User: The target is a bacterial NAD-dependent epimerase/dehydratase domain-containing protein: MSRICHAAARNAEPDFADRPDGKIFEDDQADWTYVKDVARGIQMVHMAERLNHRVYNVASGRASSNKDVVEAARKAAPGARGSVLKPGRTPGNATNPATDLSRIGEVGYKPVHTIETGVAAYIDWLRTNPQ
The starting minibinder is: SGFMKVTLHVIDEPETPEERAAREAEFERLLRAFGGIALPSADDIEIVEARPGDDEGHFVLVLRRR

The two are predicted to dock like this:
Amino acid sequence: MSRICHAAARNAEPDFADRPDGKIFEDDQADWTYVKDVARGIQMVHMAERLNHRVYNVASGRASSNKDVVEAARKAAPGARGSVLKPGRTPGNATNPATDLSRIGEVGYKPVHTIETGVAAYIDWLRTNPQ
Amino acid sequence: SGFMKVTLHVIDEPETPEERAAREAEFERLLRAFGGIALPSADDIEIVEARPGDDEGHFVLVLRRR
């Protein structure tokens, strides 16, 4: 995730030379949640008058693949090139399904960003905040 | 990075002076780990523990409420 967005912010190809073939599996996935949604979810749990639980997942409720992230980055930074994806998923890896948001939904939390809008917002932030 | 998943644990116990000092130090570590992306301020939010979760980009936070 991070390498894909940082490279896109520079209109460059992400560097995965530390991988055996320089590529990542397109179907590997996780619930990638843009930090502004995370911050808002934490604040809403903090401010809620009553809590029915003691453990909350703050997440997007969607599983996004490496393919989804690369496609979102290409839309946000059309100058970003390169084929870093290979078919399939890492053998033996957990599926990493979408996160159940039913608990945090009780405090009124709903994610605002999709992977597409989150990636675009992050790339824009990286371009204006080089670190 | 700009993306993460958080598991948030909530406690209602009063904060001792020792616990407050630990929270302030841990909040500084969180700011560095998030690359300068702001979490809710310590004035309103008491994060008393932060650690990596089981997966890349997953964090476990402990929030003390009043």
Where do they meet?

Model: The binder's first strand pairs with the target's strand around Tyr56 and Val58, while its loops reach the target helices carrying Val35 to His46 and Tyr122. All structures and outcomes here are computed, not measured. Each variant is compared with the reference, the best design so far.

User: What does K5N/F27Y do? Binder Lys5 hydrogen-bonds to target Thr99, while Phe27 has no steady partner.

Model: Predicted affinity increases, making this the reference. Asn5 bonds to the target's Asp31 backbone and touches Ala59; Tyr27 makes no lasting contact. The short amide may fit better, but neither mutation is tested alone.

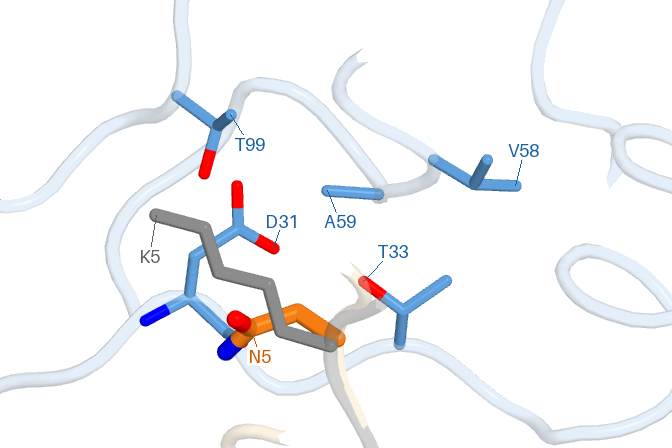
K5N near target Asp31, Ala59 and Thr99, with the old side chain gray, the new orange and target residues blue. The close-ups each come from a single predicted structure, whose polar contacts are dashed; a bond that most other predictions lack is treated as absent in the text.

User: And G35M, where the binder's glycine grazes target Trp125?

Model: Predicted affinity decreases. Met35 only brushes target Ile42, and neighboring binder Phe34 loses target Val35 and Val38. A side chain may disturb this loop.

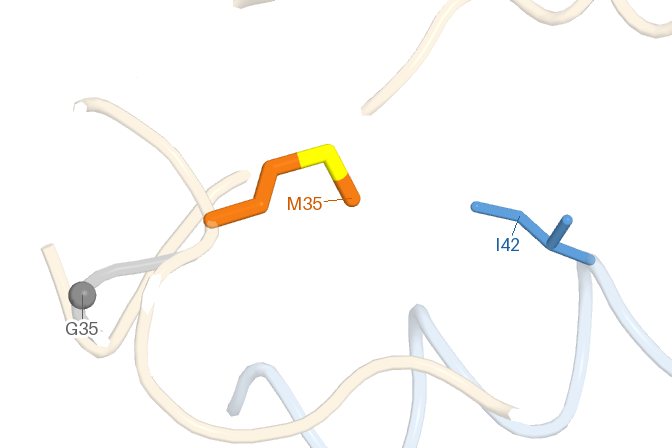
G35M near target Ile42, with the old binder overlaid on the new pose.

User: Binder Val10 rests against target Leu51, Arg54 and Tyr56. What about V10D?

Model: Predicted affinity decreases sharply. Asp10 keeps the backbone bond to Arg54 and adds a salt bridge, but loses Tyr56. Placing a charge against this hydrophobic patch probably costs more than the bridge returns.

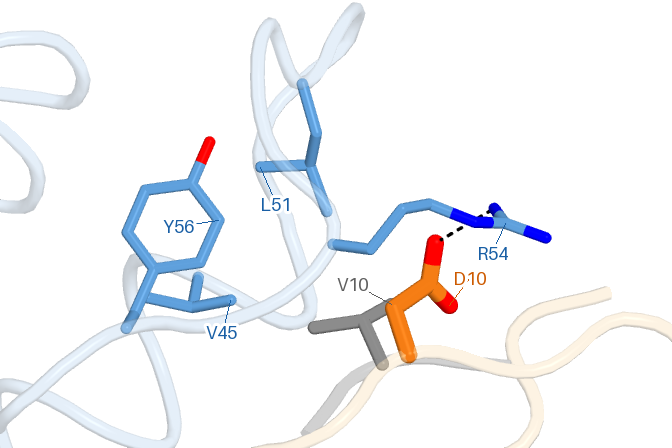
V10D among target Leu51, Arg54 and Tyr56.

User: Take G2L/R65Y. Binder Gly2 bonds through its backbone to target Val35 and Tyr122. Arg65 touches target His46 and Leu51 and bonds to the backbones of Val45, His46 and Ala48.

Model: The pair decreases predicted affinity. Leu2 adds hydrophobic contacts but loses the Tyr122 bond, and Tyr65 keeps only Ala48 and Leu51. Tyrosine cannot match arginine's several hydrogen-bond donors, though either mutation could be responsible.

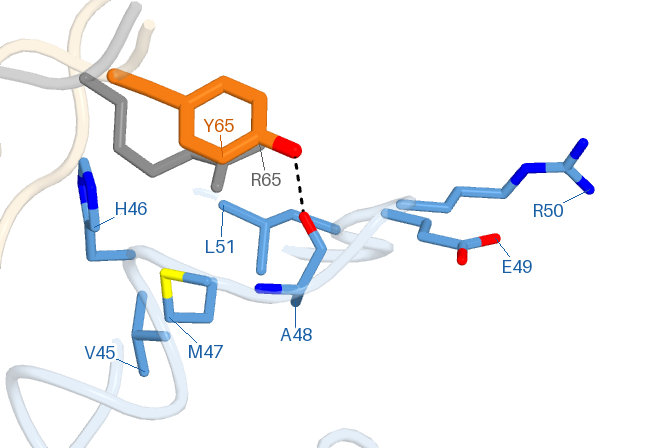
R65Y beside target Val45, His46, Ala48 and Leu51.

User: How does G35T fare, replacing that light touch on target Trp125?

Model: There is a decrease in predicted affinity. Thr35 finds no steady partner, and binder Ile37 loses target Lys36. Together with methionine, this suggests the loop needs glycine's smallness or flexibility.

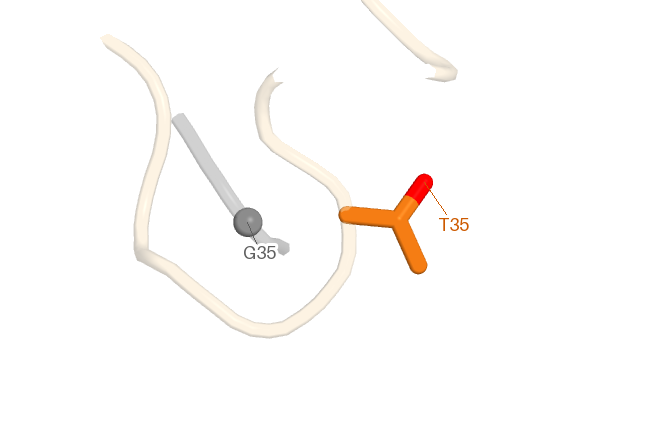
G35T, with the old binder overlaid on the new pose and no target residue close enough to draw.

User: What about F3K/I37V? Binder Phe3 nestles among target Met1, Trp32, Thr33, Tyr34, Gly118, Val119 and Tyr122. Binder Ile37 meets target Tyr34, Val35, Lys36, Tyr122 and Trp125.

Model: Predicted affinity decreases greatly. Lys3 touches only Ala30 and Trp32, and Val37 only Val35 and Lys36. Both give up aromatic partners, a likely cause, although their shares cannot be separated.

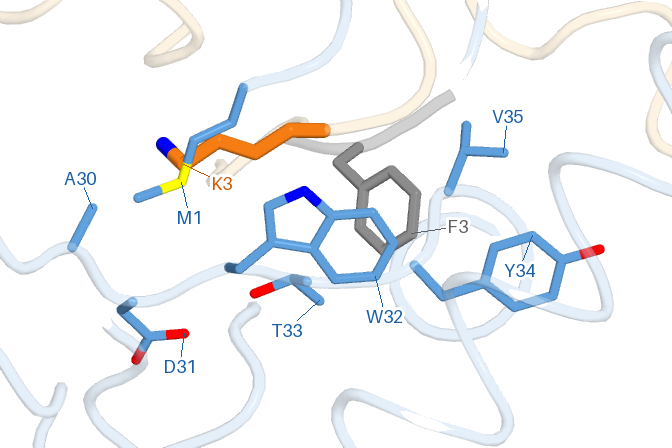
F3K near target Ala30, Trp32 and Tyr34.

User: Binder Ser1 lightly touches target Ser2, Val35 and Tyr122. What does S1F do?

Model: It decreases predicted affinity. Phe1 merely skims Tyr122, and binder Gly2 loses its bond to that residue. The ring may displace the chain end without finding a pocket.

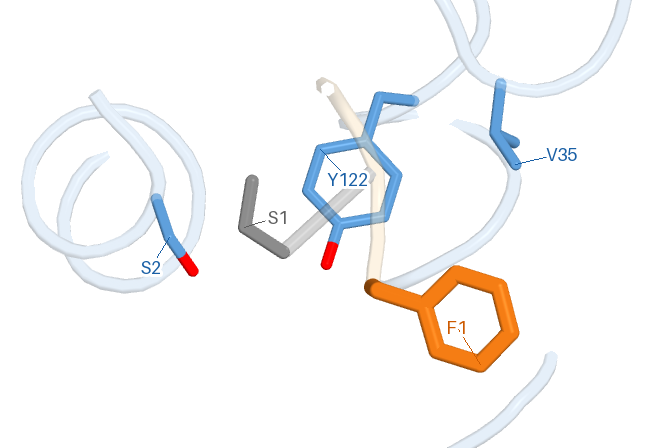
S1F near target Ser2, Val35 and Tyr122.

User: And L8A? Binder Leu8 contacts target Ile42, Val45, Tyr56 and Val58.

Model: Predicted affinity increases, so L8A joins the reference. Ala8 keeps only the backbone bond to Tyr56, but binder Thr7 bonds to target Asn57, and binder Pro40 and Leu61 reach target Gln43 and Ile42. Leucine's branched shape may have hindered a closer fit.

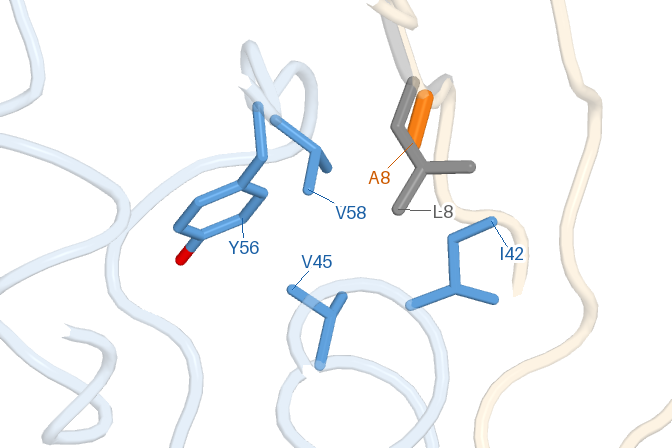
L8A facing target Ile42, Val45, Tyr56 and Val58.

User: The backbone of binder Arg64 bonds to target His46. What happens with R64F?

Model: A large decrease in predicted affinity follows. Phe64 has no stable contact, and binder Ile37 loses target Tyr34, Tyr122 and Trp125. The binder may shift, though the contacts do not show why.

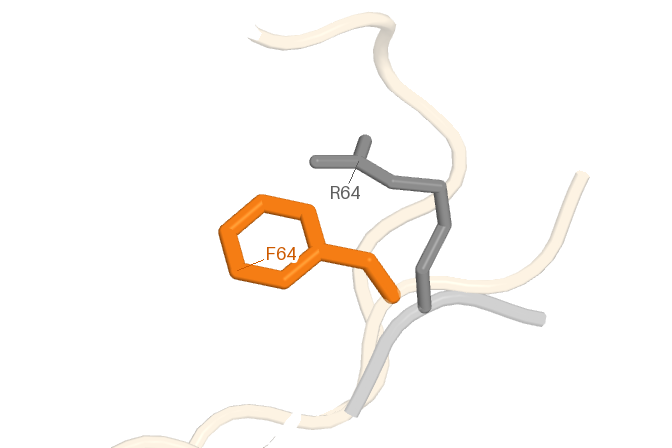
R64F, with no target residue close enough to draw.

User: What about F3H, in the pocket lined by target Trp32, Tyr34 and Tyr122?

Model: Predicted affinity decreases steeply, and the binder can no longer be placed reliably. As lysine hinted, this pocket seems to need a nonpolar occupant, and histidine's ring is smaller and more polar.

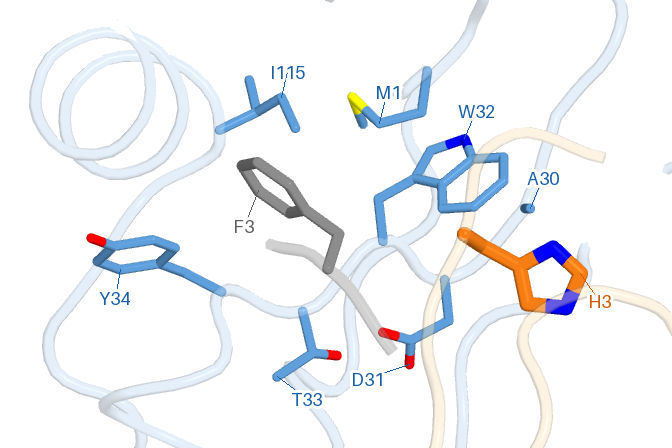
F3H near target Trp32 and Tyr34, with the variant overlaid on the earlier pose.

User: Binder Leu31, in the helix, has no steady target contact. How does L31E do?

Model: Predicted affinity increases, and the reference takes on L31E. Glu31 has no steady partner either, though binder Arg65 regains a bond to the target's Val45 backbone. The contacts leave this gain largely unexplained.

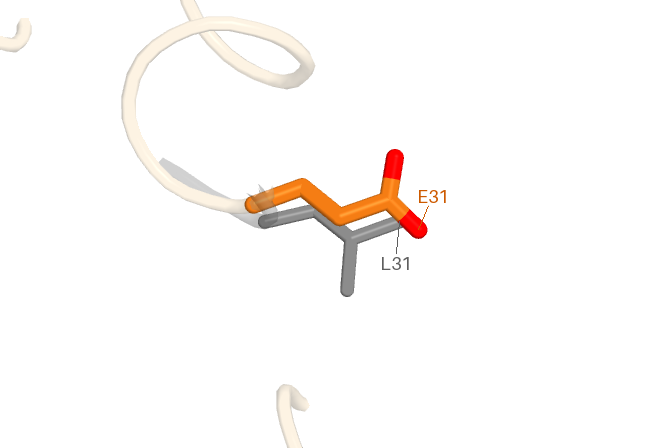
L31E, with no target residue within drawing range.

User: Next is A8M. Binder Ala8 offers only its backbone bond to target Tyr56.

Model: This increases predicted affinity and becomes the reference. Met8 keeps that bond and reaches target Ile42 and Val45. Flexible and unbranched, methionine may fill the space alanine leaves without leucine's awkward fit.

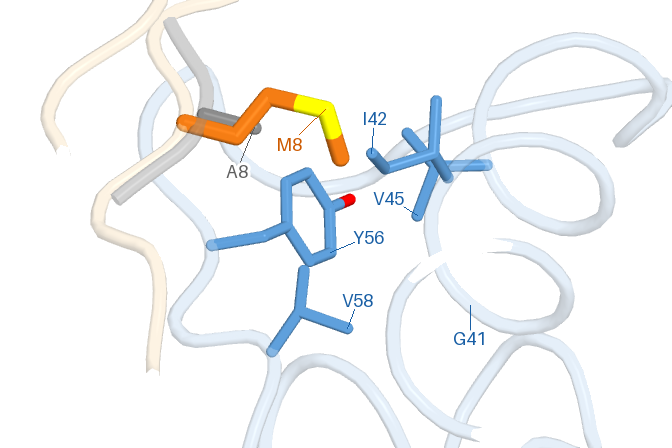
A8M beside target Ile42, Val45 and Tyr56.

User: And F3D/H9F? Binder Phe3 fills its aromatic pocket, and His9 lies against target Val55.

Model: Predicted affinity decreases drastically, leaving no trustworthy pose. Given F3H, a charge in the pocket is the likelier cause; Phe9 cannot be judged separately.

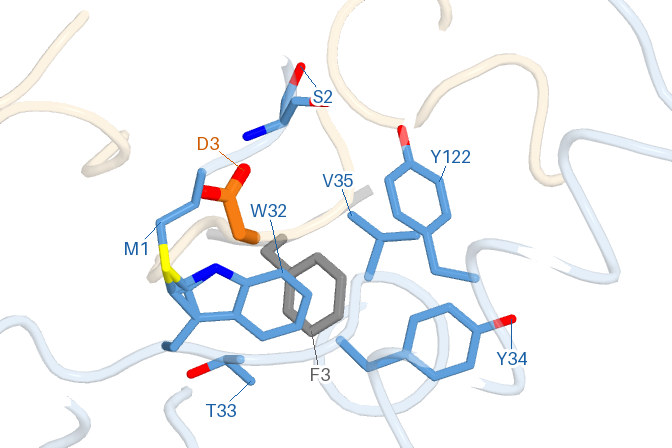
F3D near target Trp32, Tyr34 and Tyr122.

User: Binder Asp12 forms a salt bridge with target Arg54. What does D12I do?

Model: The decrease in predicted affinity is large. Ile12 still touches Arg54 but cannot pair with its charge, and binder Ile37 loses target Tyr122 and Trp125. The bridge probably secures this end of the strand.

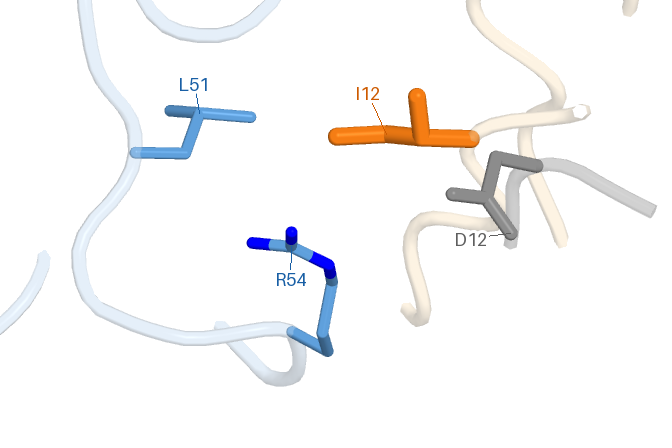
D12I near target Leu51 and Arg54.

User: Binder Phe34 covers target Val35, Val38, Ala39 and Ile42. What about F34L?

Model: Predicted affinity is essentially unchanged, and the reference keeps phenylalanine. Leu34 holds only Val35 and Val38, which is apparently enough.

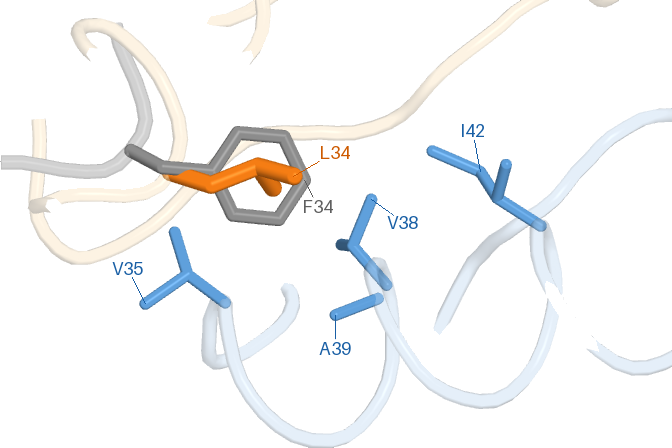
F34L facing target Val35, Val38, Ala39 and Ile42.

User: And F34V, against those same four target residues?

Model: Here predicted affinity decreases sharply. Val34 reaches only Val35. Since leucine is tolerated, the position seems to need hydrophobic reach to Val38 more than a ring.

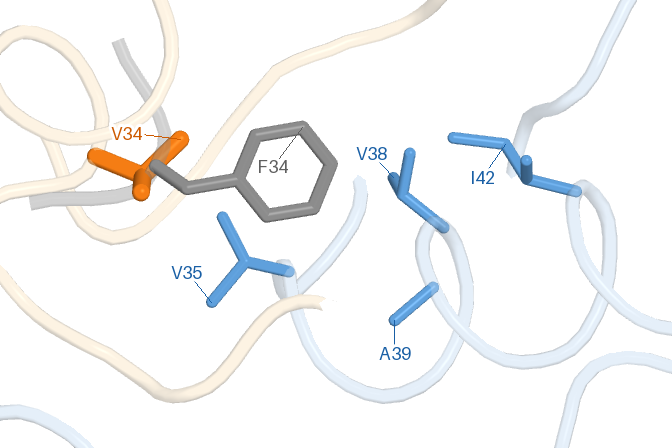
F34V facing target Val35, Val38, Ala39 and Ile42.

User: Which design comes out best?

Model: The one carrying K5N/L8M/F27Y/L31E, with a confidently modelled interface and far higher predicted affinity than the start: SGFMNVTMHVIDEPETPEERAAREAEYERLERAFGGIALPSADDIEIVEARPGDDEGHFVLVLRRR

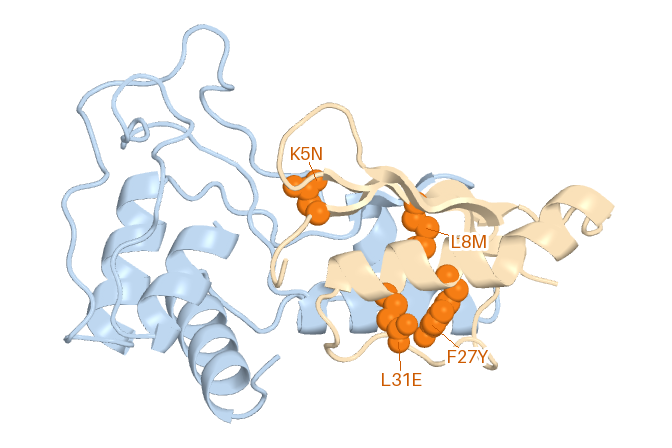
The final complex, target pale blue and binder pale orange, with side chains that differ from the start as orange spheres.

User: What does this target want from a binder?

Model: The predictions favor a strand paired with the target's backbone at Arg54, Tyr56 and Val58, with binder Phe3 in the aromatic pocket and Asp12 opposite target Arg54. They favor hydrophobic valine at binder position 10, methionine over alanine over leucine at 8, and phenylalanine or leucine at 34. Glu31 helps for unclear reasons. Asn5, Ile37 and Arg65 make plausible contacts, but are only changed in pairs.

They disfavor polar or charged residues at binder position 3, aspartate at 10, removing the charge at 12, a short side chain at 34, replacing Gly35, and phenylalanine at 1 or 64.